The starting design is a nanobody that sits against a Rieske domain-containing protein from Bergeyella cardium, with CDR3 running alongside one of the target's strands. All structures and binding effects here are computed predictions, with no experimental measurements behind them.

Target sequence: MSCFPKQYINFNLDLNFPSYNSLQHAGNWLYIDIDGSGTKGVIIYNKGTEFKIYDRNAPHLCPDENTTLEVIRDSSGFNKIHCKKDNSEWLLETGEPLKNTQVPPKTYRYTFENNILTVYN

Starting nanobody: QVQLVESGGGLVQPGGSLRLSCAASGFTFSDLELNWYRQVPGQGLEWVTSISKSGDTFYADSVKGRFTVSRDNPKSTVSLQMNSLKPEDTGVYYCMALVYDGAIKEHWGQGTQVTVSS

Structure prediction before any mutation:
């Protein structure tokens, strides 16, 4: 999508901090909206073997107040990423498109050392 | 809106003490996780200490045993007692509040200068 915002991604989280501590445990996620986390912030998900860091801008839509990605739990108990604008969905675990889109969410690289998560693009 | 204002900085000799204070307004203070950072010349921004909503404290290894963080919820303040100060503690000290508002967000103060020099 040509109107996807140009993102500057560069931030650190110390997972010893109470607010970030849950990210040390597999299955947990947080929404992060701090300096260096882009125009809508990110979803950070601990997959157990790695982290997944998803931009909260819907990858296939021009940004507005309804295009911020959220984590939802469906009736079967699976966690999905959801966009209110068009009810598009992705699998939280992998970013795989599930509904109303063929474009996965934008993801970011990271390093994780000494309980410090550094996220960048 | 959260507003954070630091005070208490100054010039002190090695081995001396200072007490920094950070006054918060515009939010329910008991909801804040509060942090101290410092900008040390030549080293960038460095985490110093945190105090949780419930009063649990956490310290960087470089300041353990010398610095004590505390909060006074009725007065909406967080304080940093700095003892046995060293030249390497010189820097601008910032108060930062973490608050959940649809996402975890940071609010920063303007900073206060601490200079440790003979």
């Amino acid at each position: 999508m040509s109107c996807f915002p140009k993102q500057y991604i560069n931030f650190n989280l110390d997972l010893n901090f109470p607010s970030y501590n849950s990210l040390q445990h597999a299955g947990n996620w947080l929404y992060i909206d701090i300096d260096g986390s882009g125009t809508k912030g990110v979803i950070i998900y601990n997959k157990g073997t790695e982290f997944k860091i998803y931009d909260r801008n819907a990858p296939h839509l021009c940004p507005d107040e309804n295009t911020t990605l959220e984590v939802i739990r469906d009736s079967s108990g699976f966690n999905k990423i959801h966009c209110k604008k068009d009810n598009s969905e992705w699998l939280l675990e992998t970013g795989e498109p599930l509904k109303n889109t063929q474009v996965p969410p934008k993801t970011y690289r990271y390093t994780f050392e000494n309980n410090i998560l550094t996220v960048y693009n | 809106q959260v507003q954070l204002v630091e005070s208490g900085g100054g010039l002190v000799q090695p081995g001396g003490s200072l007490r920094l204070s950070c006054a918060a307004s515009g939010f329910t203070f008991s909801d804040l996780e509060l942090n101290w950072y410092r900008q040390v010349p030549g080293q960038g921004l460095e985490w110093v200490t945190s105090i949780s909503k419930s009063g649990d404290t956490f310290y960087a290894d470089s300041v353990k045993g010398r610095f004590t963080v505390s909060r006074d919820n009725p007065k909406s303040t967080v304080s940093l007692q700095m003892n046995s100060l060293k030249p390497e503690d010189t820097g601008v000290y910032y108060c930062m509040a973490l608050v959940y508002d649809g996402a975890i967000k940071e609010h920063w103060g303007q900073g206060t200068q601490v200079t440790v020099s003979s």

Numbering is sequential along each chain, with no antibody scheme applied. In CDR3, the binder's Ile104 forms backbone hydrogen bonds with target Tyr31 and Asp33, and nestles against target Ser19, Tyr20, Leu30 and Ile32. Nearby, binder Trp47 meets target Phe17, while binder Glu33, Ser52 and Phe58 gather around target Pro18. Glu33 also hydrogen-bonds to target Ser19.

Each candidate is made from, and compared with, the template, meaning the best design so far. Mutations always refer to the binder.

Q: What does p.Ala103Val do in CDR3?

A: Predicted affinity falls sharply. Alanine rests against target Tyr31, whereas the valine candidate has no reliable docking position. This residue adjoins the backbone pairing at Ile104, so its exact shape may matter.

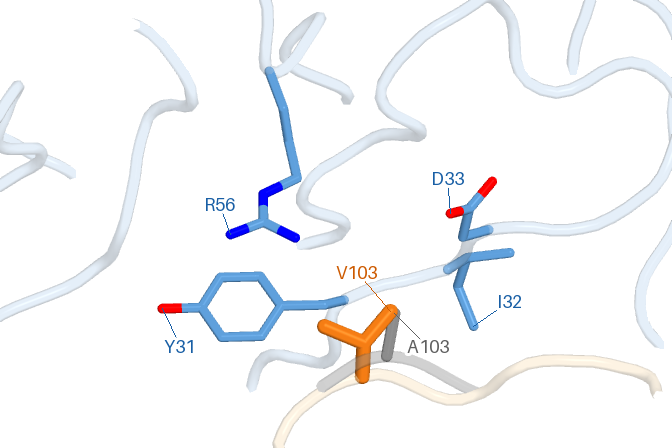
The p.Ala103Val site near target Tyr31, Ile32, Asp33 and Arg56, with the old side chain gray, the new one orange and target residues blue. These views use one predicted model apiece and draw its polar contacts as dashes; the discussion ignores those that don't recur across predictions.

Q: How does the neighboring CDR3 mutation p.Gly102Leu fare?

A: Predicted binding is reduced. Glycine only grazes target Tyr31 and Arg56, yet with leucine the binding arrangement becomes uncertain. The loop may need glycine's backbone freedom.

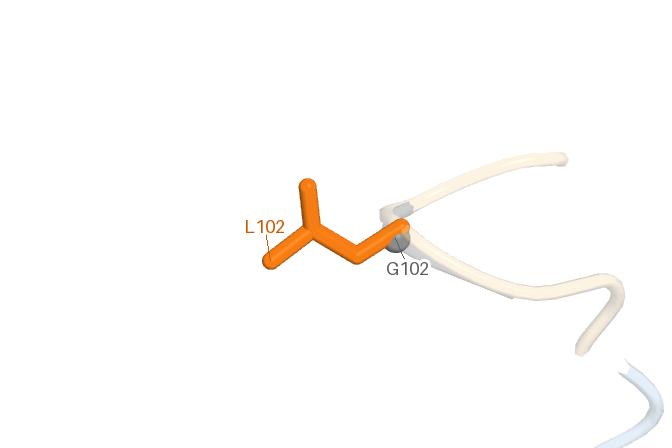
The p.Gly102Leu site, with no target residue close enough to draw.

Q: What happens with p.Phe58Tyr in CDR2?

A: Predicted binding is essentially unchanged, and the template stays. Both rings lean on target Pro18, and the added hydroxyl appears to contribute little.

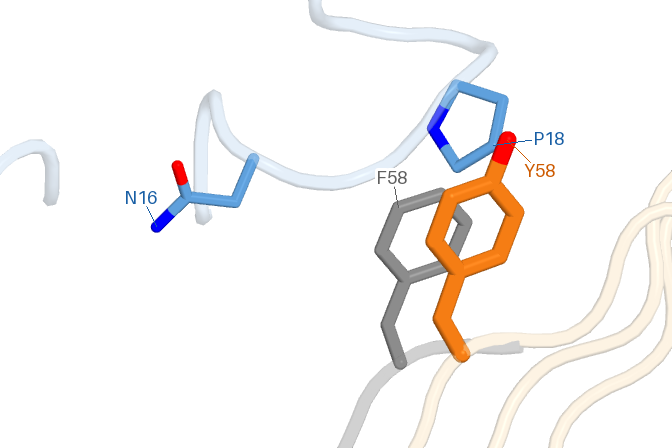
The p.Phe58Tyr site beside target Asn16 and Pro18.

Q: What about p.Gly102Pro in CDR3?

A: Predicted affinity falls. Glycine's light touch on target Tyr31 and Arg56 gives way to an uncertain complex. Proline and leucine both restrict the backbone more than glycine does, which could explain their shared result.

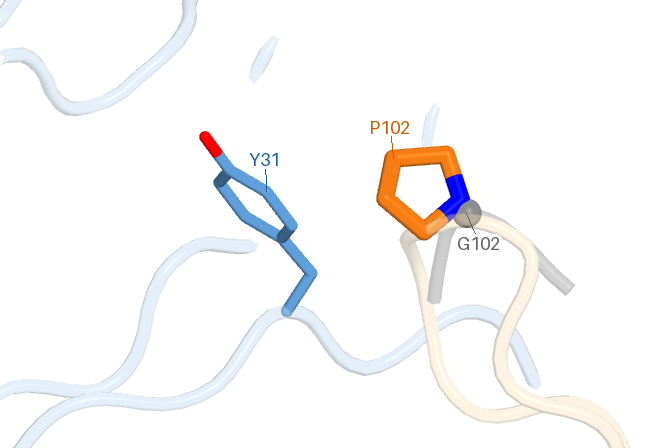
The p.Gly102Pro site near target Tyr31.

Q: What is the effect of p.Ser50Arg in CDR2?

A: Predicted binding is greatly reduced. Serine just brushes target Phe17, and the arginine candidate cannot be placed with confidence. A long, charged side chain is probably hard to accommodate beside that ring.

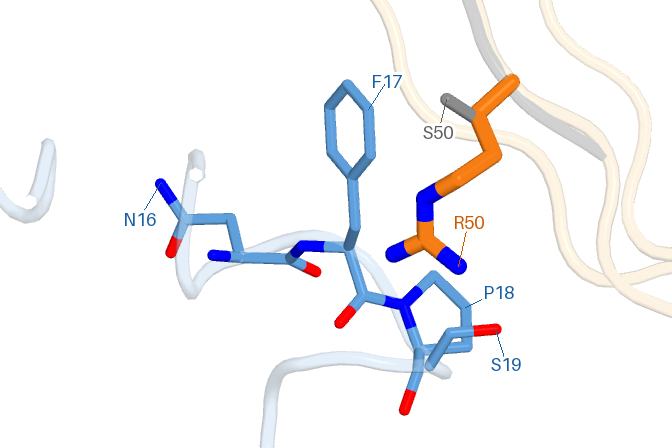
The p.Ser50Arg variant overlaid on the template's pose, near target Asn16, Phe17, Pro18 and Ser19.

Q: How do p.Gly102Val and p.Ile104Asn work together in CDR3?

A: Predicted affinity drops steeply, and no dependable pose emerges. Polar asparagine seems a poor substitute for isoleucine among target Tyr20, Leu30 and Ile32. However, the glycine near target Tyr31 is lost too, so the effects cannot be separated.

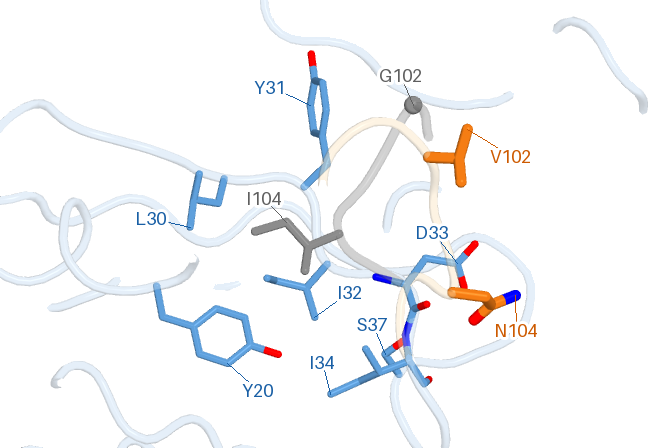
The p.Gly102Val and p.Ile104Asn variant overlaid on the template's pose, with target Tyr20 and the stretch from Leu30 to Ile34.

Q: What follows from p.Glu106Tyr in CDR3?

A: There is a large fall in predicted affinity. Glutamate lies against target Ile34, while tyrosine leaves the docking unresolved. A ring might seem to suit a hydrophobic neighbor, and the contacts do not explain the loss.

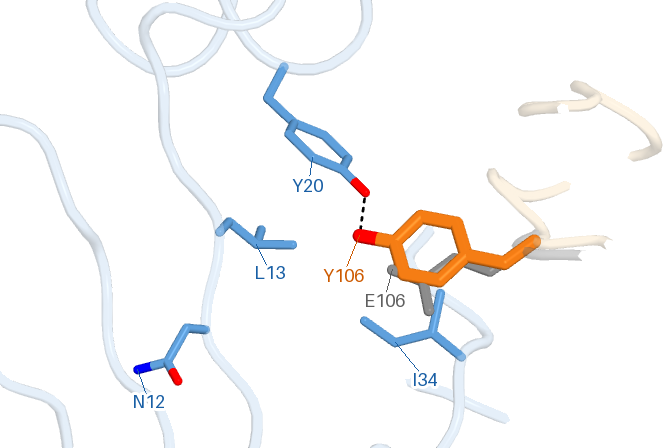
The p.Glu106Tyr site with target Asn12, Leu13, Tyr20 and Ile34.

Q: What does p.Phe58Met do in CDR2?

A: Predicted affinity rises sharply, and this candidate becomes the template. Phenylalanine leans on target Pro18, but methionine settles against target Asn16 and Phe17. Its flexible, sulfur-containing chain may follow that loop's surface in a way the rigid rings of phenylalanine and tyrosine cannot.

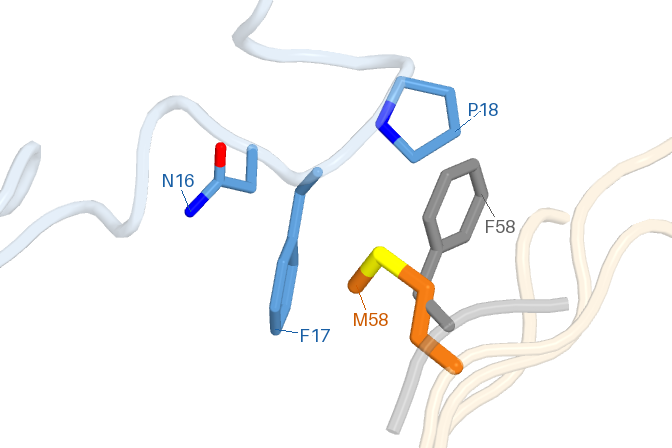
The p.Phe58Met site with target Asn16, Phe17 and Pro18.

Q: How does p.Asn35Gln in CDR1 fare?

A: Predicted binding is improved, and Gln35 joins Met58 in the template. Asparagine scarcely reaches target Phe17, whereas glutamine sits against it, presumably thanks to its extra methylene. Binder Leu98, already touching target Tyr20, also gains contact with Ser19.

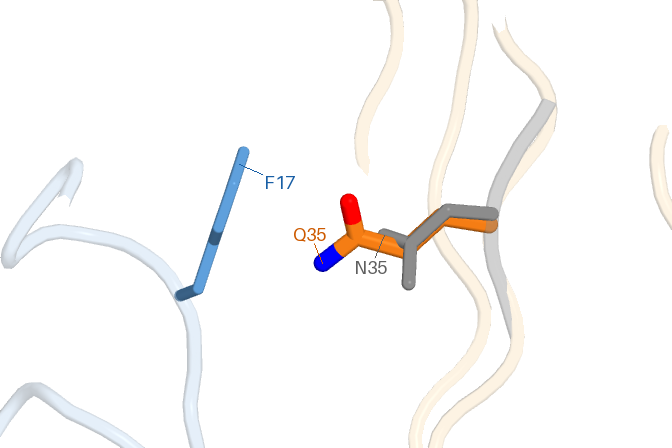
The p.Asn35Gln site beside target Phe17.

Q: What comes of pairing p.Asp31Lys in CDR1 with p.Ser50Asn in CDR2?

A: Predicted affinity rises, and both mutations enter the template. Binder position 31 has no lasting target contact before or after. At position 50, serine's glancing touch on target Phe17 becomes a fuller contact, suggesting room for a modest, neutral amide where arginine fits poorly. That is a plausible source of the gain, but neither mutation is tested alone.

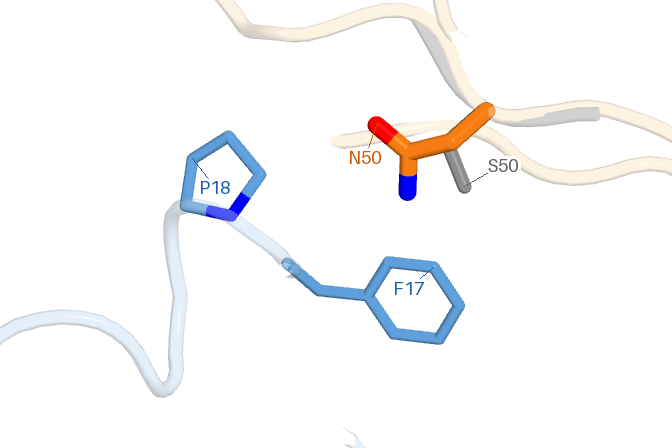
The p.Ser50Asn site beside target Phe17 and Pro18.

Q: What about p.Leu98Arg with p.Glu106Lys, both in CDR3?

A: Predicted binding is much reduced, and the nanobody's placement becomes uncertain. In the template, Leu98 covers target Ser19 and Tyr20, and Glu106 meets target Ile34. Positive charge may be unwelcome on these uncharged surfaces, though either mutation could be responsible.

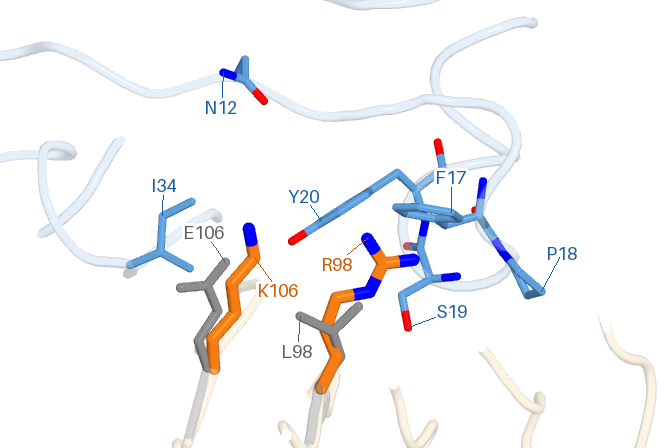
The p.Leu98Arg and p.Glu106Lys variant overlaid on the template's pose, with target Phe17, Ser19, Tyr20 and Ile34.

Q: What happens with p.Ala103Gly in CDR3?

A: Predicted affinity falls a long way. The methyl group that meets target Tyr31 is gone, and no convincing pose remains. Given the valine result, this position appears sensitive to both losing and gaining bulk.

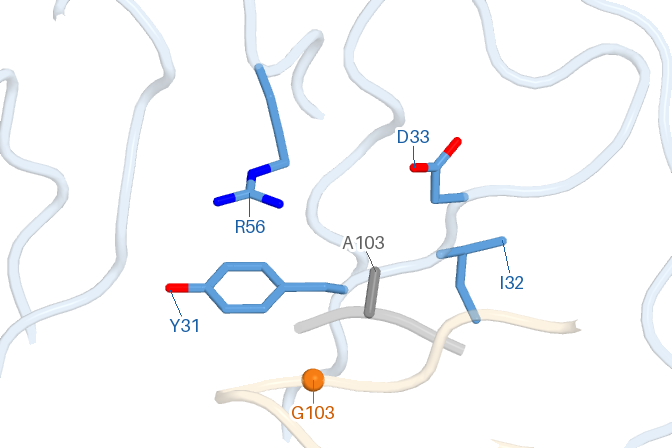
The p.Ala103Gly site near target Tyr31, Ile32, Asp33 and Arg56.

Q: And p.Ala103Ile at the same position?

A: Predicted binding is strongly reduced. Isoleucine keeps alanine's contact with target Tyr31 and adds target Asp33. Elsewhere, though, binder Ser52 loses target Pro18 and binder Ile104 loses target Leu30. The local gain seems to come at the expense of the wider fit.

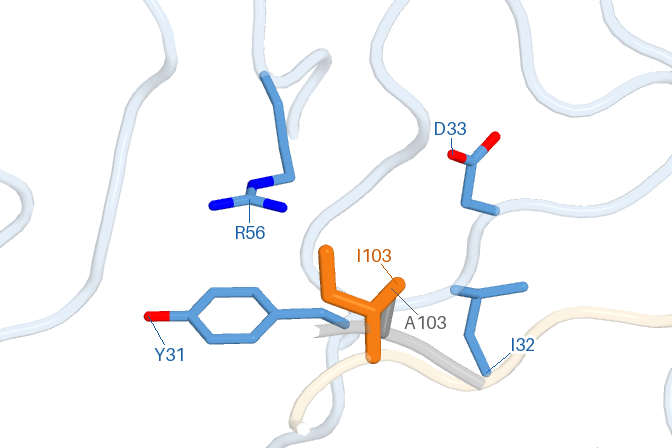
The p.Ala103Ile site near target Tyr31, Ile32, Asp33 and Arg56.

Q: How does p.Ser52Asn in CDR2 combine with p.Tyr100Leu in CDR3?

A: Predicted affinity drops heavily, with no trustworthy docking. The template's Ser52 touches target Pro18, while its Tyr100 only skims target Tyr31. Asparagine could crowd the proline, or the loop could miss its tyrosine.

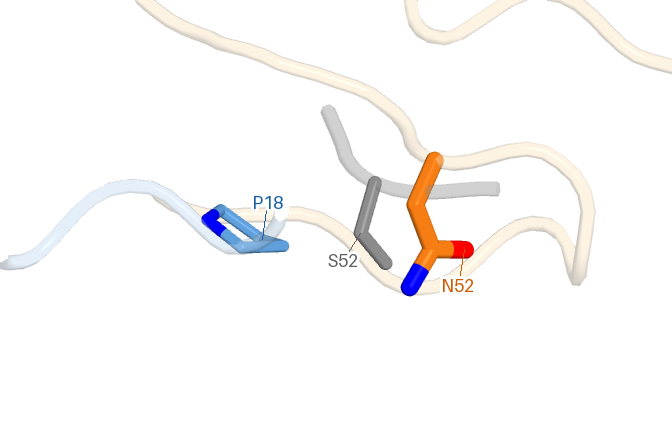
The p.Ser52Asn site beside target Pro18.

Q: What about p.Ser52Arg with p.Tyr100Thr?

A: Predicted binding is again greatly reduced, and the pose is uncertain. The same residues facing target Pro18 and Tyr31 are replaced. Both pairs enlarge position 52 and remove the ring at 100, so neither reveals which change matters more.

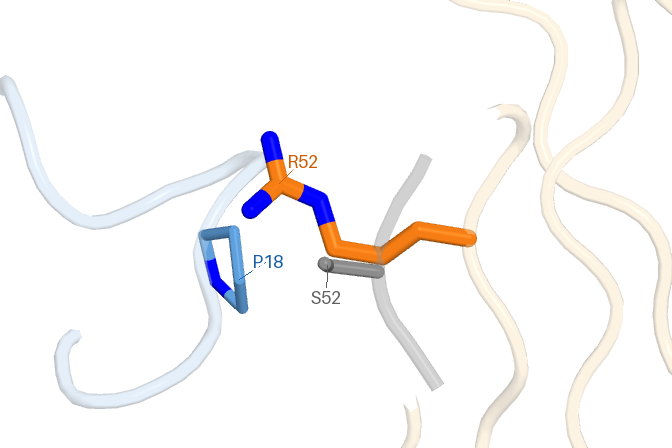
The p.Ser52Arg site beside target Pro18.

Q: What does p.Lys105Tyr do in CDR3?

A: Predicted affinity falls markedly. Lysine lies against target Asp33, but tyrosine holds no stable target contact, and the nanobody shifts position. Losing a positive charge beside that acidic residue is a plausible cause.

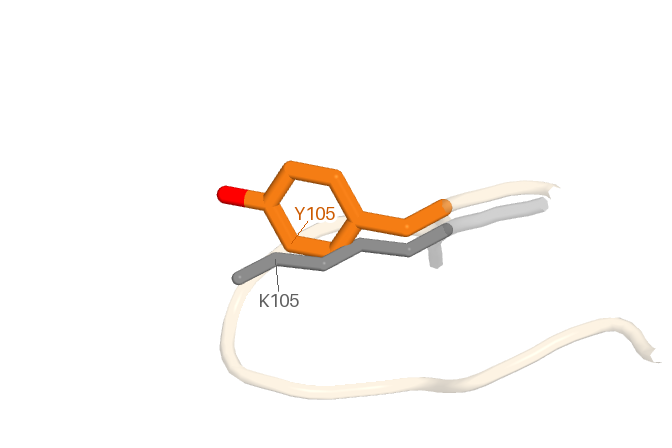
The p.Lys105Tyr site with the old binder overlaid on the new pose, and no target residue close enough to draw.

Q: How does p.Ala103Phe fare in CDR3?

A: The loss in predicted affinity is large. Alanine's contact with target Tyr31 gives way to a complex that cannot be modelled reliably. Alongside glycine, valine and isoleucine, this suggests that a methyl group is the best fit here.

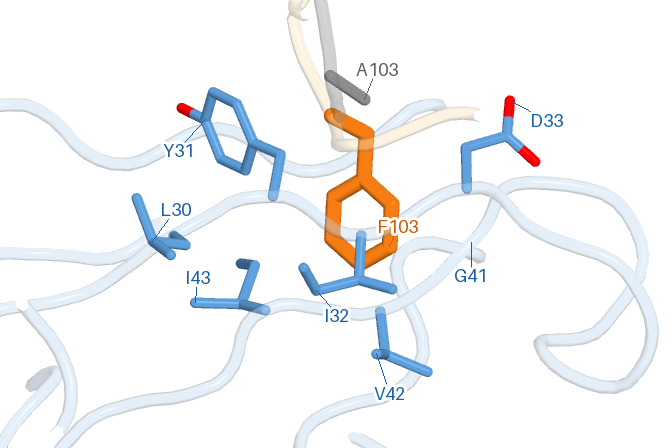
The p.Ala103Phe variant overlaid on the template's pose, near target Leu30, Tyr31, Ile32 and Asp33.

The best design overall carries p.Asp31Lys, p.Asn35Gln, p.Ser50Asn and p.Phe58Met. Its predicted binding is greatly improved over the start, and its interface is modelled with confidence.

Final nanobody: QVQLVESGGGLVQPGGSLRLSCAASGFTFSKLELQWYRQVPGQGLEWVTNISKSGDTMYADSVKGRFTVSRDNPKSTVSLQMNSLKPEDTGVYYCMALVYDGAIKEHWGQGTQVTVSS

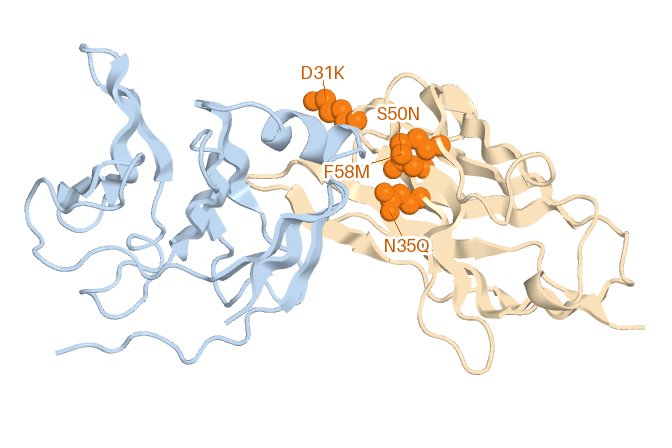
The final complex, with the target pale blue, the binder pale orange and the side chains that differ from the start as orange spheres.

For this target, the predictions favor a close, uncharged lining around its Phe17. Binder Trp47 is joined there by flexible Met58, Gln35 and Asn50, although Asn50's benefit is seen only together with Lys31. Next door, the best design keeps small Ser52 against target Pro18 and Glu33 hydrogen-bonded to target Ser19.

Along the target's strand, the predictions favor the original CDR3: flexible Gly102, Ala103 against target Tyr31, Lys105 beside target Asp33 and Glu106 against target Ile34. Hydrophobic Leu98 and Ile104 cover the patch around target Tyr20, with Ile104 also supplying the backbone pairing, though neither is changed in isolation.

The predictions argue against arginine at binder position 50, replacing Gly102, resizing Ala103 and tyrosine at 105 or 106. Paired mutations also suggest caution about enlarging Ser52, removing Tyr100 or making positions 98 and 104 polar.